The target was a transposase IS200-like domain-containing protein from Bacteroidales.

Target sequence: MEALGNIYHLIFQTRDFGVAIPPLHRDEFFDAIALLFSNRHCPVYAVRGDMHHVHILTEIPLRKNVKKLIEKIKNISCFRAAGILDMERFGGWLKCCLSFIVERDRLPFWVDYIEQQDTIHSKMSWMQEKRQFMNYNLF

Starting antibody Fv, each chain numbered sequentially: VH: EVQLVESGAEVKKPGSSVKVSCKASGGNFRPSYISWVRQAPGQGLEWMGRIYVRSSSTRYAQKFQGRVTITADESTSTAYMELSSLRSEDTAVYYCARDILTEYGTYMGYWGQGTTVTVSS VL: QSALTQPASVSGSLGQSVTISCTGTSSNIGAYNFVSWYQQHPGKAPNLMIYDLNRFSGVSNRFSGSKSGNTASLTISGLQAEDEADYYCSSFTTSGYHVFGGGTKLTVL

A model of the two together, with the target as the first chain:
Amino acid sequence: MEALGNIYHLIFQTRDFGVAIPPLHRDEFFDAIALLFSNRHCPVYAVRGDMHHVHILTEIPLRKNVKKLIEKIKNISCFRAAGILDMERFGGWLKCCLSFIVERDRLPFWVDYIEQQDTIHSKMSWMQEKRQFMNYNLF
Amino acid sequence: EVQLVESGAEVKKPGSSVKVSCKASGGNFRPSYISWVRQAPGQGLEWMGRIYVRSSSTRYAQKFQGRVTITADESTSTAYMELSSLRSEDTAVYYCARDILTEYGTYMGYWGQGTTVTVSS
Amino acid sequence: QSALTQPASVSGSLGQSVTISCTGTSSNIGAYNFVSWYQQHPGKAPNLMIYDLNRFSGVSNRFSGSKSGNTASLTISGLQAEDEADYYCSSFTTSGYHVFGGGTKLTVL
């Protein structure tokens, strides 16, 4: 087991404005993203989103280059997306992702928040939700 | 030890349906798929489809679209494959397999013993 | 009508090496696909031998996989009598489906 690191709340946003991540196989796609982190010794606490974005709550060991890790995972997930999602093409991720280091005692709150994405987005769009993350860093 | 145990052999008439079960045991419950593969007598392996167990989402080979239904009961770790409108050419051994996710695809690491389905008039 | 092409049969003598080929297209054997190899003895379920270039747990190091362009190969060295079986390649296509080759019967002389 690698040493503990920082807990990151990462948000990947799609480039396309339409239904970029269709619902039918969405859970498969998000779980595949979690596997990419886990395979690189980054435990994933939650991974969920909607048609335009995905929240990823993961612990990244201090010795890892976070920017390089995120770039690698974006590249692989982008390549795999069309096949997993059963679609002709996936338009890709925005180059930057939103990020924030969360305190460990806040972890249960963020796990609950992220796991309720379907409920949240039955009531608000990603653009409305995004307003609460305006103070996040960009990678 | 990961094991897959399938239901027993079946003899069916043309036009009917068959439902084969596949009970999984052992191993870790990471995101996983159950695939179904058939093999007619003297023939090769033919992938029919799979289910992602946690979400019950399915994908079927085009040849079987509309005739095959794959389901799973996560609480009992059992998958089912139902093939309808049976014909004599559906006579085959039907295997279930645990299909393991990797970064670039999946592979069928663990197989059931096979279920023989004979369709005769 | 396999999407992946294998020779129908290959043979080799005890102790020798044999290579079984599996040829596809860029959509099923390419830079981002991988090929798995399965061994099947008569009356038995298939057993996974190689996934991508890795040996599955418990598989002898006499078995190795390779890939070049749109062709994957299974090499079996030090042939033994129990290696006589049918061998299938399979790939996970870029469209998200599994496909199998037609199978190769290996005869050990």

All structures and binding outcomes described here were predicted by computation, and none was measured.

The first variant carried heavy E103->F in CDR-H3. The glutamate had rested against target L36, formed a salt bridge with target R40 and hydrogen-bonded through its backbone to target R80. The variant ranked far lower than the starting design. It could not be placed reliably on the target, plausibly because phenylalanine offered no charge to pair with R40.

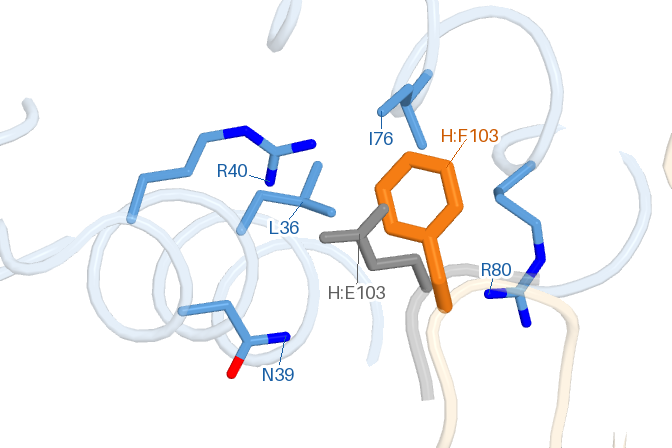
Heavy E103->F overlaid on the earlier design's pose, with the old side chain in gray, the new one in orange and target L36, N39, R40, I76 and R80 in blue. Only one of the repeated predictions is pictured each time, with dashes for its possible hydrogen bonds; the text follows the consensus of the predictions, so the two can differ.

Heavy Y52->L replaced a CDR-H2 tyrosine that lay against target E28 and D31 and hydrogen-bonded to D31. This substitution ranked lower than the start. No dependable complex emerged, but leucine lacks both the flat ring and the hydroxyl that probably suited these acidic residues.

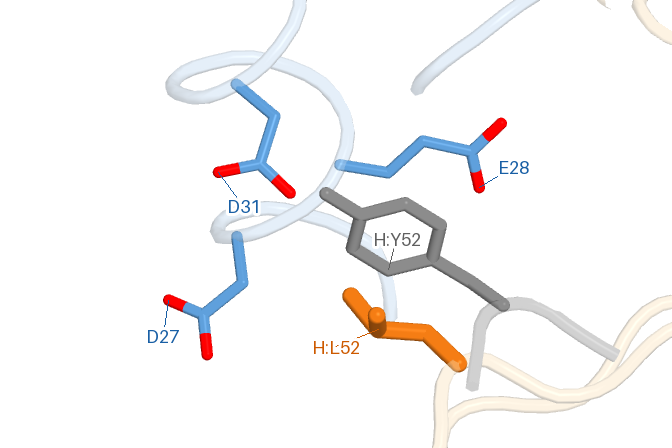
Heavy Y52->L with target D27, E28 and D31.

Heavy E103->M put a flexible, uncharged side chain in place of the glutamate that contacted target L36, R40 and R80. Relative to the start, it ranked far lower, and its binding mode was uncertain. Methionine is close to glutamate in length, which suggested that filling the space could not make up for the missing carboxylate.

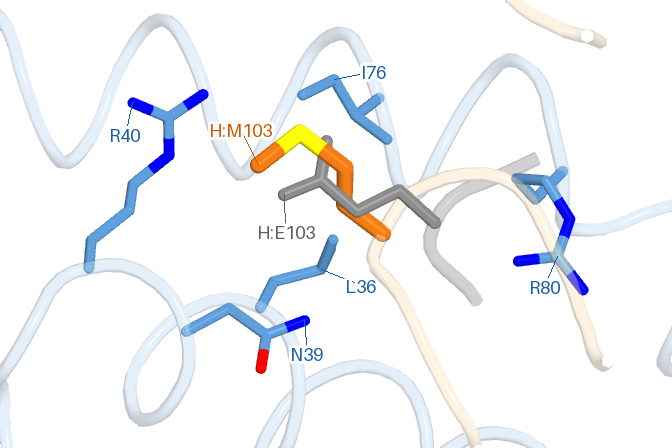
Heavy E103->M with target L36, N39, R40, I76 and R80.

Heavy T58->I altered a CDR-H2 residue that only grazed target H25. The variant ranked below the start and had no well-defined position on the target. So marginal a contact did not explain the decline.

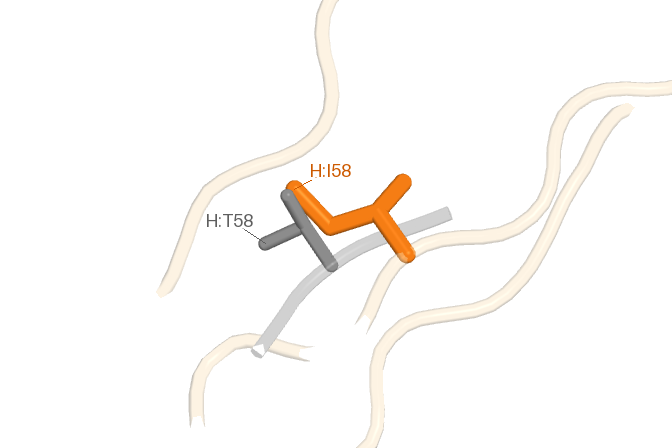
Heavy T58->I, with no target residue near enough to be drawn.

In the same loop, heavy S55->Y enlarged a serine that sat against target D27. This variant ranked lower than the start. Its contacts could not be assigned with confidence, although a tyrosine ring may have been too bulky for the site.

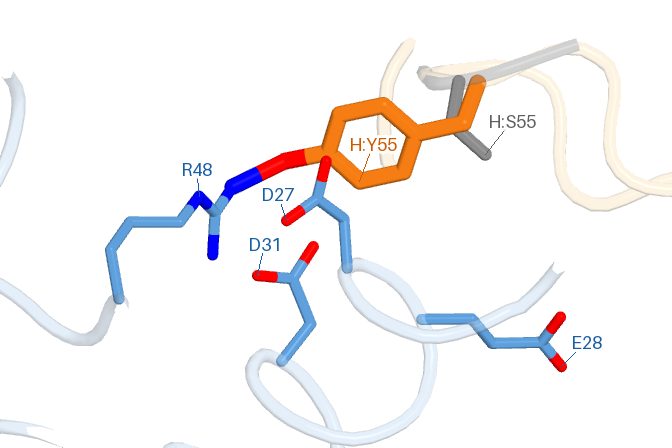
Heavy S55->Y with target D27, E28, D31 and R48.

Heavy S57->Y made the same exchange at a serine hydrogen-bonded to target E28. The result was a lower rank than the start, without a reliable pose. Tyrosine holds its hydroxyl much farther from the backbone and probably could not reproduce the serine's bond.

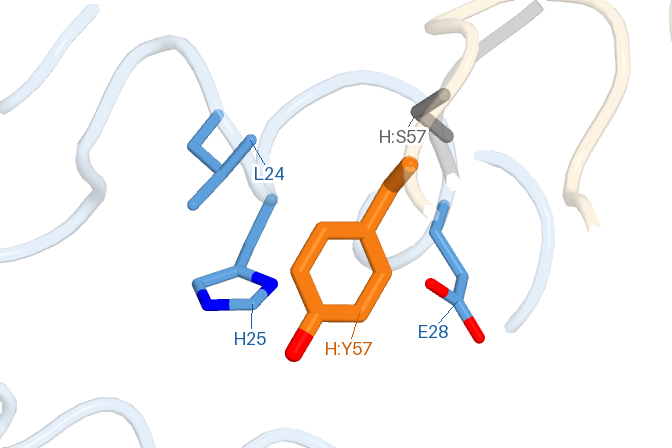
Heavy S57->Y with target L24, H25 and E28.

Heavy Y104->F removed the hydroxyl from a CDR-H3 tyrosine in faint contact with target I76 and R80. It ranked below the start, and the modelled complex was uncertain. The hydroxyl may have mattered, but the original contacts did not show why.

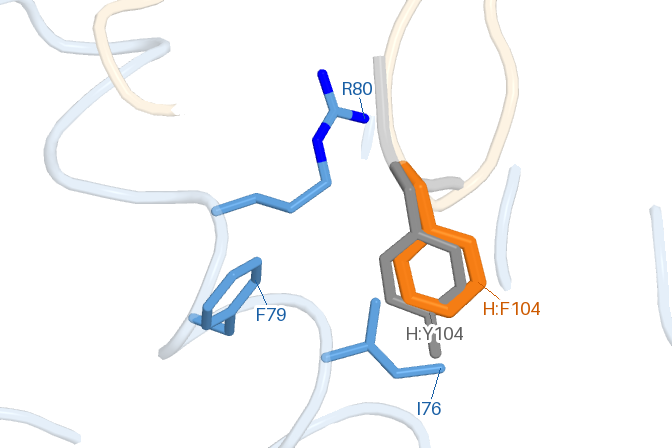
Heavy Y104->F with target I76, F79 and R80.

Heavy L101->Q introduced a polar amide in CDR-H3, where leucine had leaned on target A32 and L35. The variant ranked far higher than the start and became the current lead. Glutamine kept the contact with L35 but not with A32. Elsewhere, heavy Y33 gained a hydrogen bond to target R80, and heavy Y104 settled against target I76 and F79. A polar side chain may have been better suited to the neighborhood of R80, letting the loop seat more closely.

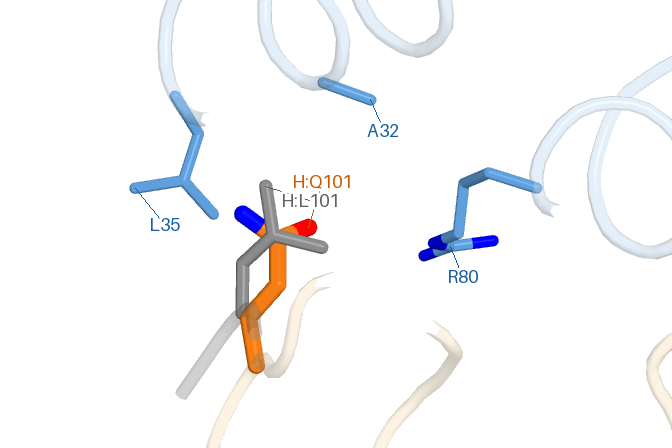
Heavy L101->Q with target A32, L35 and R80.

With heavy Q101 carried forward, heavy Y52->I replaced the tyrosine that touched target E28 and hydrogen-bonded to target D31. It ranked far lower than the current lead and gave no trustworthy pose. Like leucine, isoleucine apparently could not stand in for the ring and hydroxyl, though neither variant separated those features.

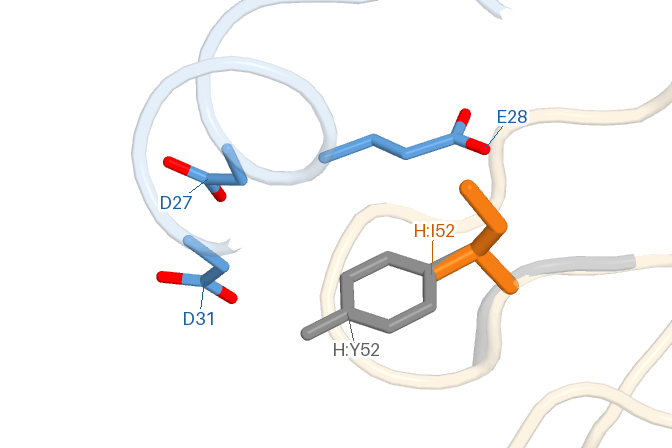
Heavy Y52->I overlaid on the earlier design's pose, with target D27, E28 and D31.

Heavy Q101->Y exchanged the glutamine beside target L35 for an aromatic residue. The rank fell far below that of the current lead, and the antibody's placement was unresolved. Together with the leucine comparison, this suggested a preference for a slender polar side chain over a branched hydrophobic one or a large ring.

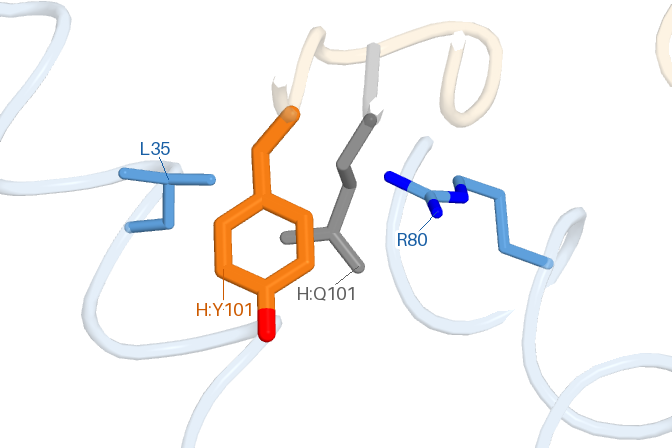
Heavy Q101->Y with target L35 and R80.

Heavy R50->I removed a CDR-H2 arginine that just brushed target G83. The variant ranked about level with the current lead and was not kept. Isoleucine made no persistent target contact, while heavy R59 gained a salt bridge to target E28 and came near the like-charged target R80. That attraction and repulsion may have roughly cancelled.

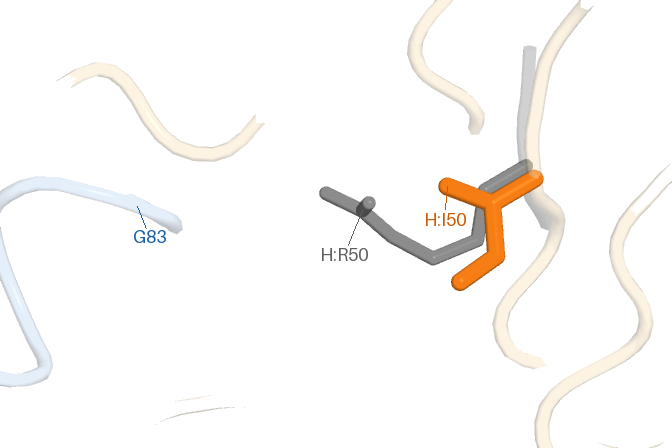
Heavy R50->I with target G83.

Heavy E103->D shortened the acidic side chain by a methylene group. In the current lead, the glutamate touched target L36, hydrogen-bonded to target N39 and paired with target R40. This variant ranked higher and took over as the current lead. Aspartate retained the L36 contact and the R40 salt bridge and also met target I76, but lacked the bond to N39. The backbone of heavy T102 gained a hydrogen bond to target R80, whereas heavy Y33 lost its bond to R80 and heavy R54 no longer lay against target D27. The shorter acid may have drawn the loop closer while preserving the charge pair.

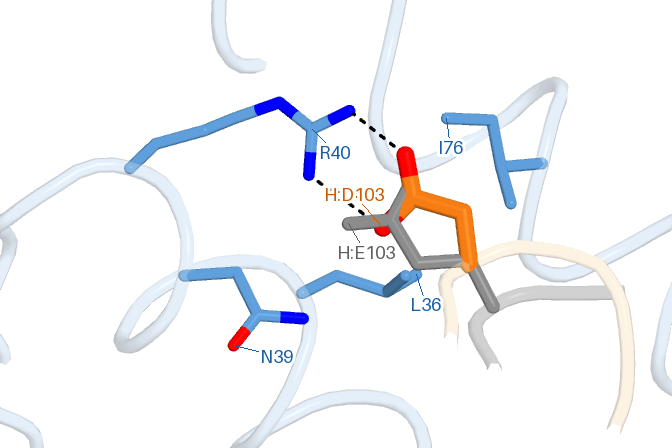
Heavy E103->D with target L36, N39, R40 and I76.

Heavy D103->W placed an indole where aspartate had contacted target L36, I76 and R40. Against the current lead it ranked far lower, and no credible binding geometry was obtained. As with phenylalanine and methionine, loss of the negative charge was the likely cause, perhaps compounded by bulk.

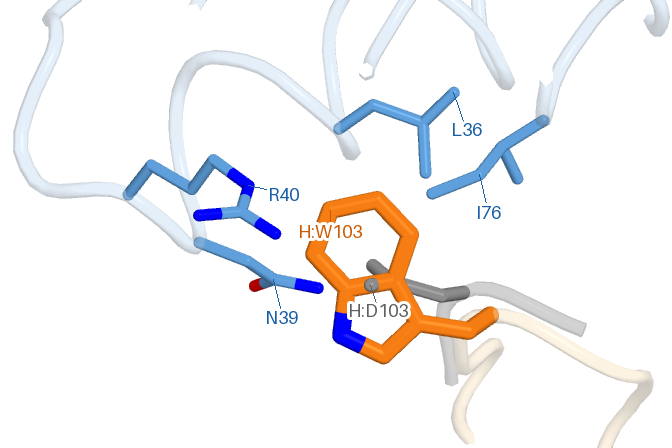
Heavy D103->W with target L36, N39, R40 and I76.

Light Y32->F deleted the hydroxyl of a CDR-L1 tyrosine resting on target F79. The ranking was essentially unchanged, and the current lead kept its tyrosine. Phenylalanine made the same contact, implying that the ring was the part that mattered.

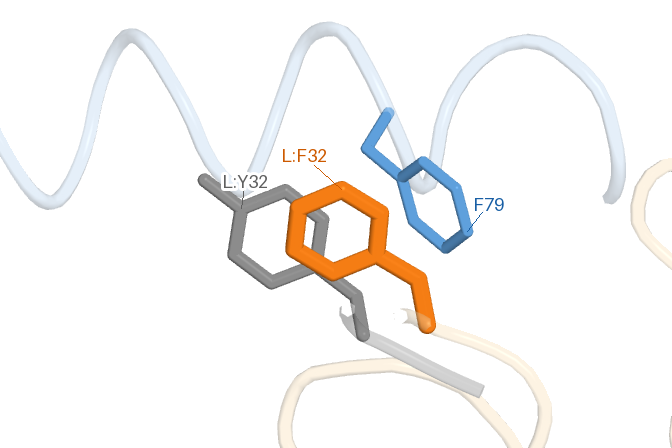
Light Y32->F with target F79.

Heavy P31->R replaced a CDR-H1 proline that had no consistent contact with the target. The variant ranked higher than the current lead and replaced it. The arginine lay along target D31 and formed a salt bridge with it. In addition, heavy R50 paired with target E28, and heavy R54 gained both packing and a salt bridge with target D27. Added positive charge probably complemented this acidic helix face, although removing the proline may also have relaxed the loop.

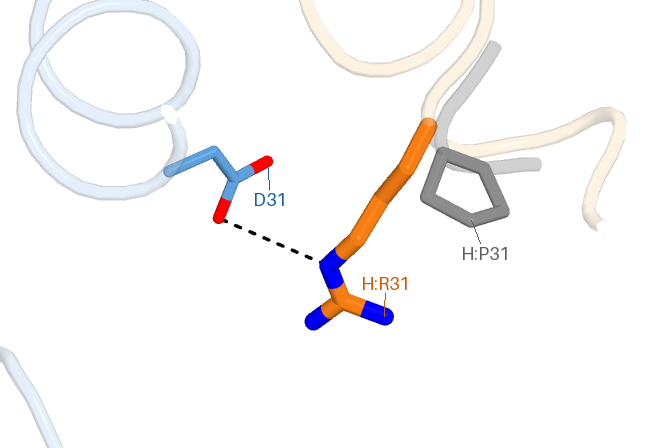
Heavy P31->R with target D31.

The best design overall combined heavy L101->Q, E103->D and P31->R. It ranked far higher than the start, and its interface was predicted with confidence.

Final sequence: VH: EVQLVESGAEVKKPGSSVKVSCKASGGNFRRSYISWVRQAPGQGLEWMGRIYVRSSSTRYAQKFQGRVTITADESTSTAYMELSSLRSEDTAVYYCARDIQTDYGTYMGYWGQGTTVTVSS VL: QSALTQPASVSGSLGQSVTISCTGTSSNIGAYNFVSWYQQHPGKAPNLMIYDLNRFSGVSNRFSGSKSGNTASLTISGLQAEDEADYYCSSFTTSGYHVFGGGTKLTVL

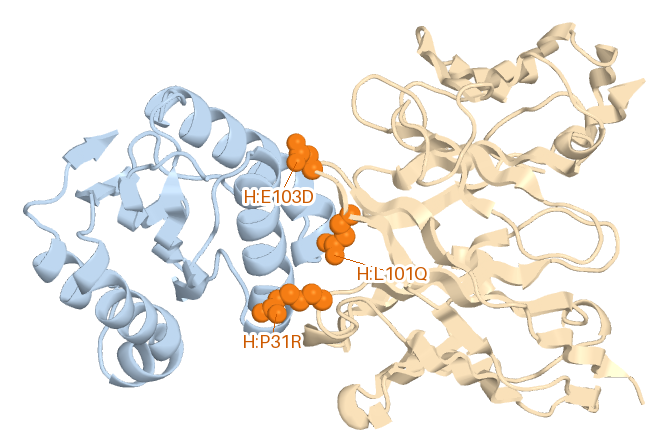
The final complex, with the target in pale blue, the binder in pale orange and the side chains that differ from the start as orange spheres.

Overall, the predictions favored a binder that met the acidic target residues D27, E28 and D31 with positive charges and hydrogen-bond donors. In the final model these were arginines at heavy 31, 50 and 54, tyrosines at heavy 33 and 52, and serine at heavy 57, although R50 had been replaceable before it formed its salt bridge. In CDR-H3, the preferred residues were glutamine at heavy 101 against target L35 and an acid at heavy 103 facing target R40, with aspartate ahead of glutamate. Aromatic rings at heavy 104 and light 32 covered target F79, with tyrosine preferred at the former and phenylalanine equally acceptable at the latter. Hydrogen bonds from heavy T102 to target R80, and from heavy R59 and light T94 to the backbone of target G83, completed the interface, but those positions were not varied. The predictions disfavored hydrophobic replacements at heavy 103, aliphatic residues at heavy 52, isoleucine at heavy 58, and tyrosine at heavy 55, 57 or 101.